Researcher: The target is a glutaredoxin from Caudoviricetes, and the binder is an 87-residue miniprotein.

Target sequence: MKDEFLIYSKVGCGYCDKLAALMSQHNIPHTKLTLGEDYTIDDFVEKFGRTTFPRVLFNEELVGGMRETAQYLVKHGYVTK

Starting binder: GKNKKKNSKSKGYTKNQKDWIDFMIELILAIQDLEKEGGSKKTKEAAIDLAEPAAQELQSQNMSPAAQAVIKKITKKLKKFLKKLKD

What is the site like?

Modeller: It is mostly helical, with the target's hydrophobic L19, L22, M66, A70 and V74 bordered by K18, Q25, H26, R67 and K75. The binder's first two helices cover it. All structures and outcomes here are computed, with no experimental confirmation.

Researcher: Each step alters the best binder so far, the reference. What does D22K/A47L/L50M do?

Modeller: It is predicted to weaken binding greatly, leaving no reliable pose. In helix 2, A47 lies against the target's V74, and L50 against its L22, A70, V74 and V79. Leucine at 47 may crowd V74, though the three effects cannot be separated.

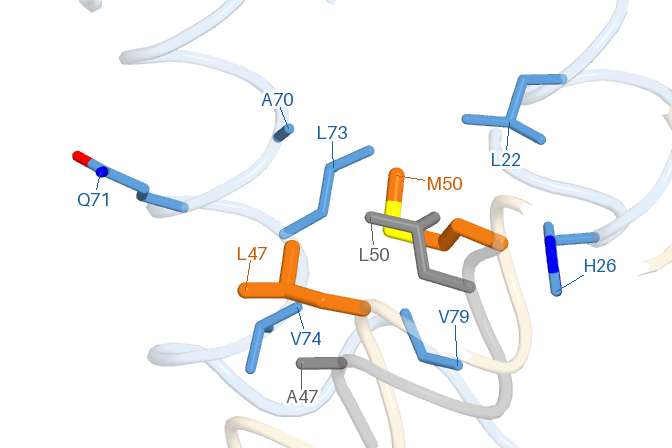
L50M and A47L are overlaid on the reference pose near target L22, A70 and V74, with old side chains gray, new ones orange and target residues blue. Dashes in these pictures mark polar contacts in a single prediction; some don't hold up in repeat predictions, and the text doesn't count them.

Researcher: And F23W/E26Y/L50I?

Modeller: Predicted binding weakens sharply, and the placement is uncertain. In helix 1, F23 nestles among the target's Y15, K18, L19, L22 and M66, where tryptophan may be too large. Tyrosine also cannot replace E26's salt bridge to target R67.

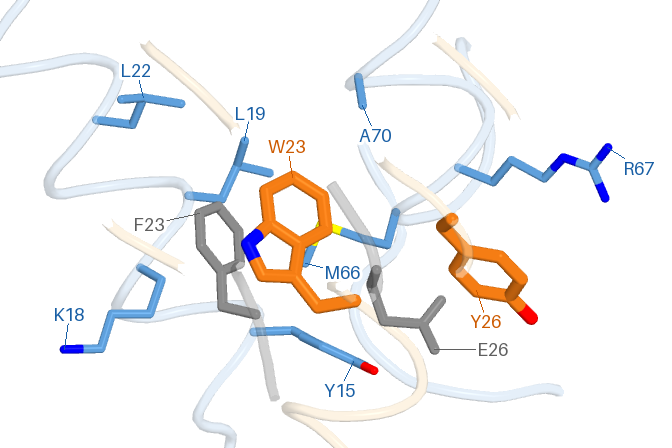
F23W and E26Y appear with target Y15, L19, M66 and R67.

Researcher: What about L29K/A46L/A47N?

Modeller: These are predicted to weaken binding severely, with no dependable structure. Lysine replaces a leucine touching the target's R67, possibly bringing like charges together. Both alanines face target V74, where larger side chains may not fit.

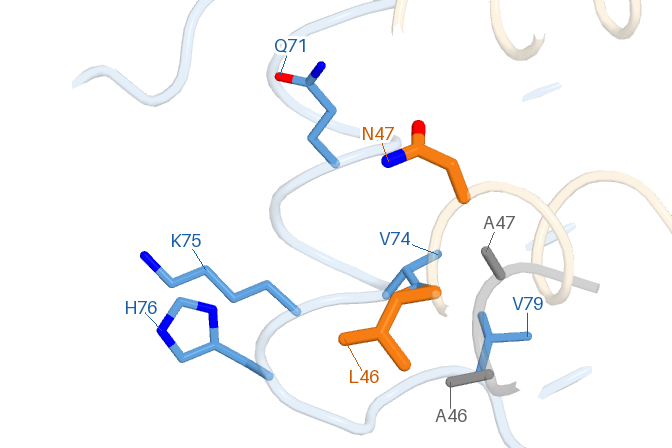
A46L and A47N are shown near target V74, K75 and V79.

Researcher: How does K15S/E26V/E37D fare?

Modeller: Much weaker binding is predicted, and the pose is unresolved. E26 and E37 form salt bridges with the target's R67 and K75. Valine has no charge, and the shorter aspartate may not reach.

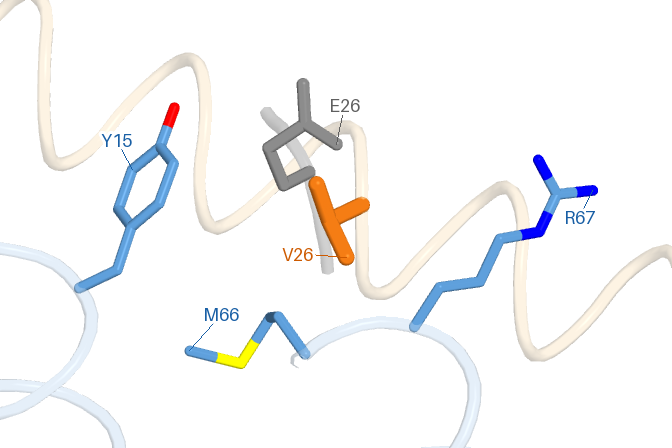
E26V is drawn with target Y15, M66 and R67.

Researcher: What happens with D19E/F23M/E26V/L34K?

Modeller: The set is predicted to weaken binding. E19 gains a salt bridge to target K18, but M23 loses the ring's contacts with target Y15 and L22, and V26 gives up the R67 bridge. K34 hydrogen-bonds to the target's K75 backbone while leaving Q71 and V74. The losses seem to outweigh the gains.

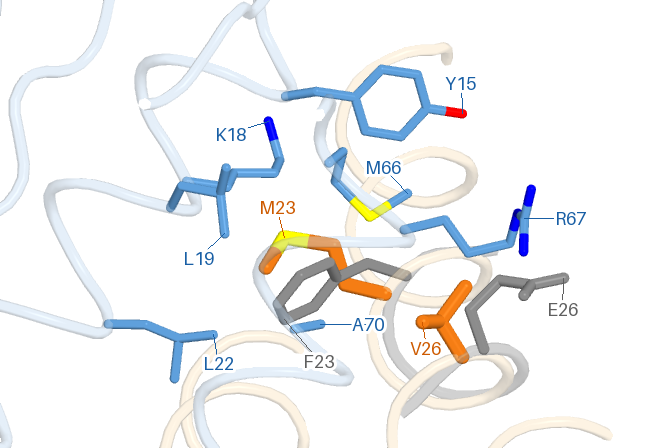
F23M and E26V are shown near target Y15, M66 and R67, with the old binder laid onto the new pose.

Researcher: And N16M/D19E/F23Y/D49S?

Modeller: Binding is predicted to weaken greatly, with no trustworthy placement. Methionine cannot reproduce N16's hydrogen bond to target K18, and tyrosine may push a hydroxyl into the largely nonpolar surroundings of F23.

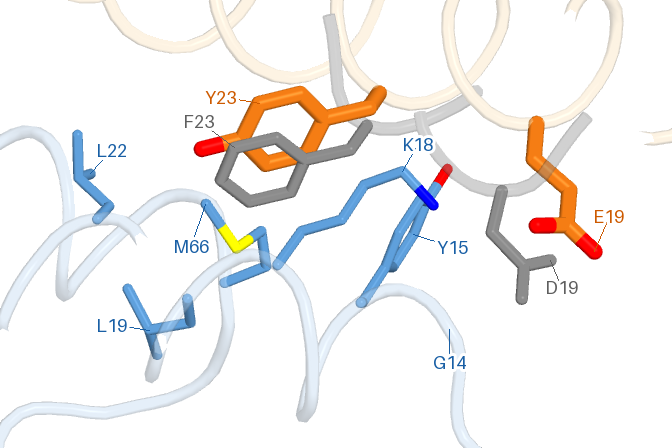
F23Y and D19E appear beside target G14, K18 and L19.

Researcher: What about W20D/A30K/L50N?

Modeller: A large weakening of binding is predicted, and no clear pose emerges. W20 rests on the target's K18 and A21, A30 on its R67, and L50 on its hydrophobic patch. The substitutions remove two nonpolar side chains and put a positive charge near arginine, each plausibly costly.

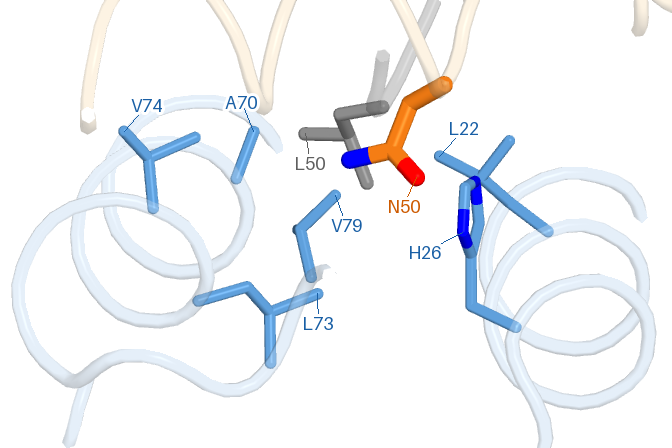
L50N is overlaid on the reference pose among target L22, A70, V74 and V79.

Researcher: What does G39A/M63D/K83R do?

Modeller: It is predicted to strengthen binding and becomes the reference. Positions 39 and 63 lie in loops and 83 in helix 3, none steadily touching the target. Binder E26 gains a hydrogen bond to target Y15, but direct contacts at the substituted positions cannot explain the result.

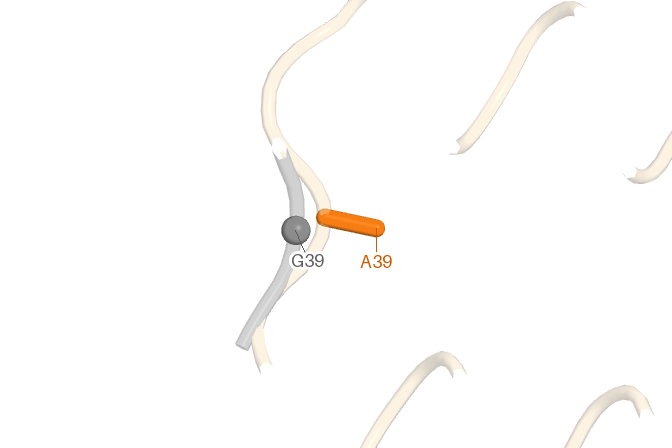
G39A is shown, with no target residue close enough to draw.

Researcher: And L29A/P53T/E57R?

Modeller: Predicted binding strengthens, so these carry forward. In helix 2, T53 meets the target's L22 and Q25 where proline touched H26, and R57 adds a hydrogen bond to Q25. Removing proline may also steady the helix. The gain comes despite A29 only grazing target R67 and binder E26 losing its hydrogen bond to Y15.

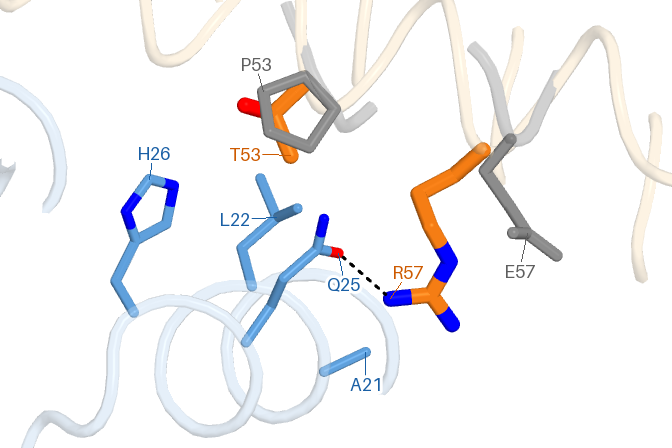
P53T and E57R are drawn with target L22, Q25 and H26.

Researcher: How about D22E/L50H/A54I?

Modeller: They are predicted to weaken binding drastically, leaving the pose in doubt. Histidine brings a polar ring to where L50 meets the target's L22, A70 and V79, probably a poor match. Isoleucine at 54 could also crowd L22.

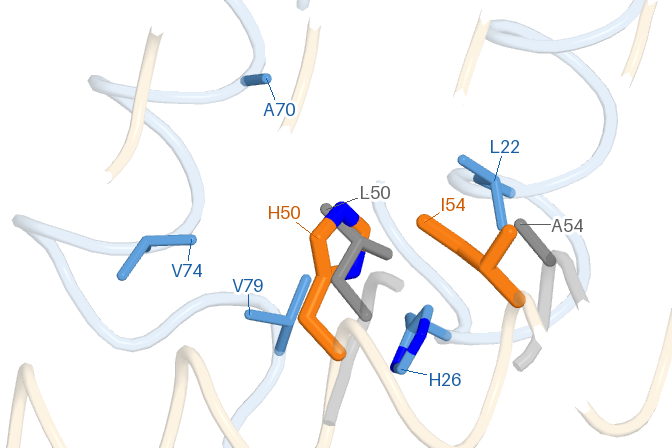
L50H and A54I appear with target L22, A70 and V79.

Researcher: What comes of D22Y/A29L/A46F?

Modeller: Far weaker binding is predicted. The pose shifts, with F46 touching the target's H26, I28 and G77 instead of alanine's partner, V74. Neither Y22 nor L29 holds a contact, and binder E26 leaves target Y15 and M66. The bulky ring may be displacing the binder.

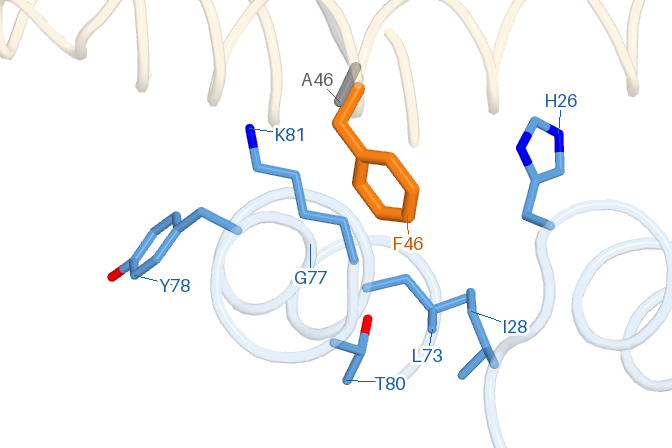
A46F is shown near target H26, I28 and G77, with the old binder laid onto the new pose.

Researcher: And W20Q/L27Y/R57E/K86W?

Modeller: This step is predicted to weaken binding heavily, with no credible pose. It replaces the tryptophan covering target K18, A21 and L22, and the arginine bonded to Q25. Tyrosine may also be too big where L27 meets target M66.

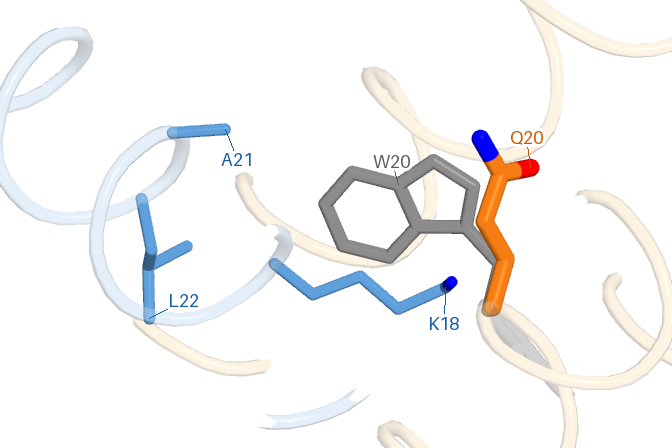
W20Q is drawn beside target K18, A21 and L22.

Researcher: What about K18R/L50M/R57M/L82K?

Modeller: These are predicted to strengthen binding and make the new reference. M50 keeps leucine's current contacts with target L22, A70 and V79 and reaches V74 too. M57 trades a hydrogen bond for contact with target A21, L22 and Q25, while binder W20 leaves the first two. Binder positions 18 and 82 make no steady contact. Flexible methionines may suit this nonpolar surface, and the first step's loss probably owes more to L50M's companions.

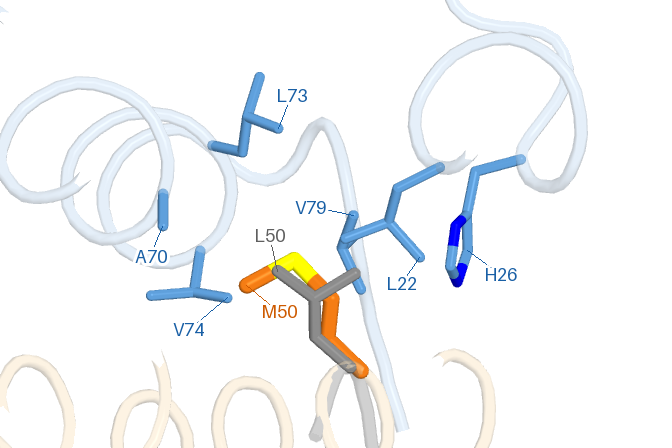
L50M appears among target L22, A70, V74 and V79.

Researcher: How does D22E/T43E/M57F fare?

Modeller: Predicted binding weakens greatly. F57 keeps only target Q25, losing A21 and L22, perhaps because a rigid ring cannot follow methionine's path. E43 loses contact with target K75 despite its opposite charge, and E22 only brushes target Y15.

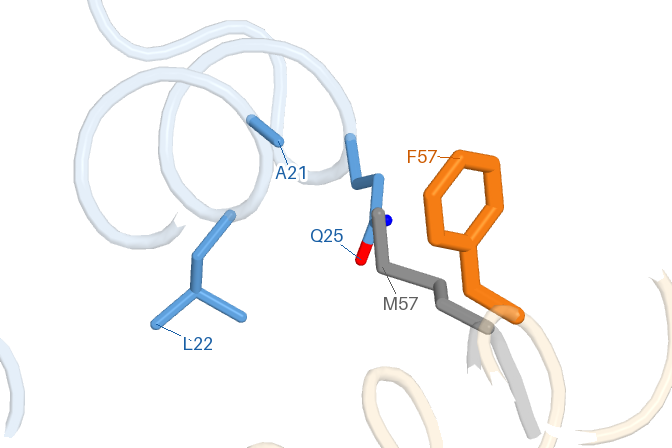
M57F is shown with target A21, L22 and Q25.

Researcher: And N16D/F23V/L34F?

Modeller: The combination is predicted to weaken binding. D16 forms a salt bridge with target K18 and F34 adds contact with V74, but V23 no longer reaches the target's L19 or L22. Valine probably leaves that space underfilled.

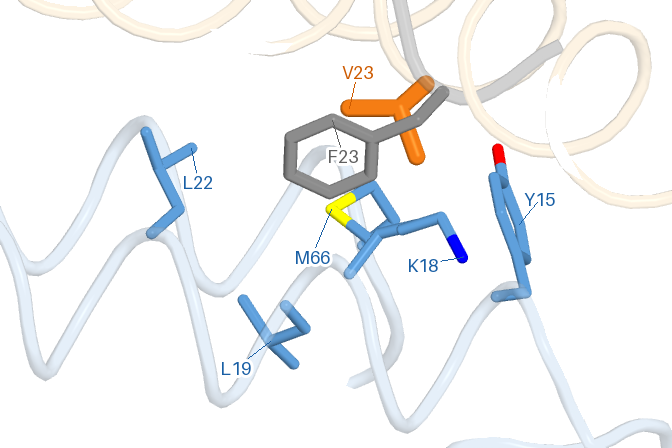
F23V is drawn with target Y15, L19, L22 and M66.

Researcher: What does A30L/T53I/A54S/M57E do?

Modeller: Weaker binding is predicted. L30 touches target A70 but loses alanine's contact with R67 and backbone hydrogen bond to Q71. I53 only skims target Q25 and H26, while E57 hydrogen-bonds to Q25 but abandons A21 and L22. Lost nonpolar contact may contribute.

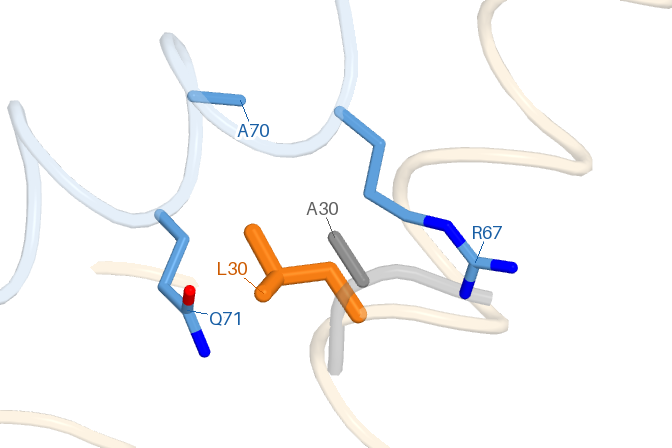
A30L appears beside target R67, A70 and Q71.

Researcher: Which design is best overall?

Modeller: The one carrying K18R/L29A/G39A/L50M/P53T/E57M/M63D/L82K/K83R. It is predicted to bind far more strongly than the start, with a confidently modelled interface.

Its sequence: GKNKKKNSKSKGYTKNQRDWIDFMIELIAAIQDLEKEGASKKTKEAAIDMAETAAQMLQSQNDSPAAQAVIKKITKKLKKFKRKLKD

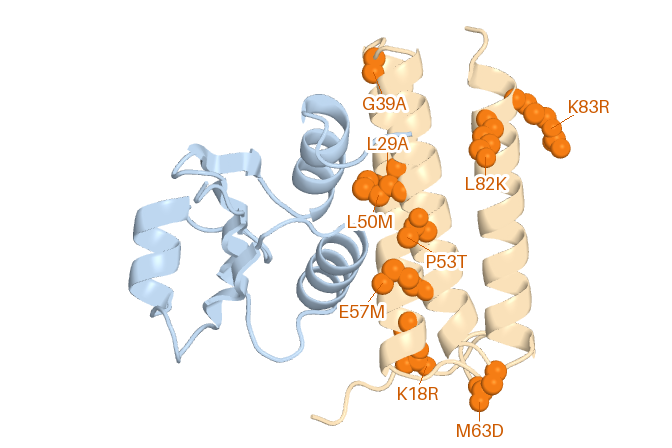
The final complex shows the target in pale blue, the binder in pale orange and side chains that differ from the start as orange spheres.

Researcher: So what does this target want?

Modeller: Substitutions come in groups, so individual preferences are inferences. The predictions favor a nonpolar centre on the binder: phenylalanine at 23 against the target's Y15, L19, L22 and M66, methionine or leucine at 50 against L22, A70 and V74, and methionine at 57 over A21 and L22. Binder W20, L27 and L34 add nonpolar contact, and threonine at 53 sits by target H26. Around that centre, they favor acidic E26 and D33 facing target R67, and E37 facing K75, with small alanines at 30, 46 and 47. They count against bulk at those alanines, polar residues at 50, replacing F23, and removing the charge at 26.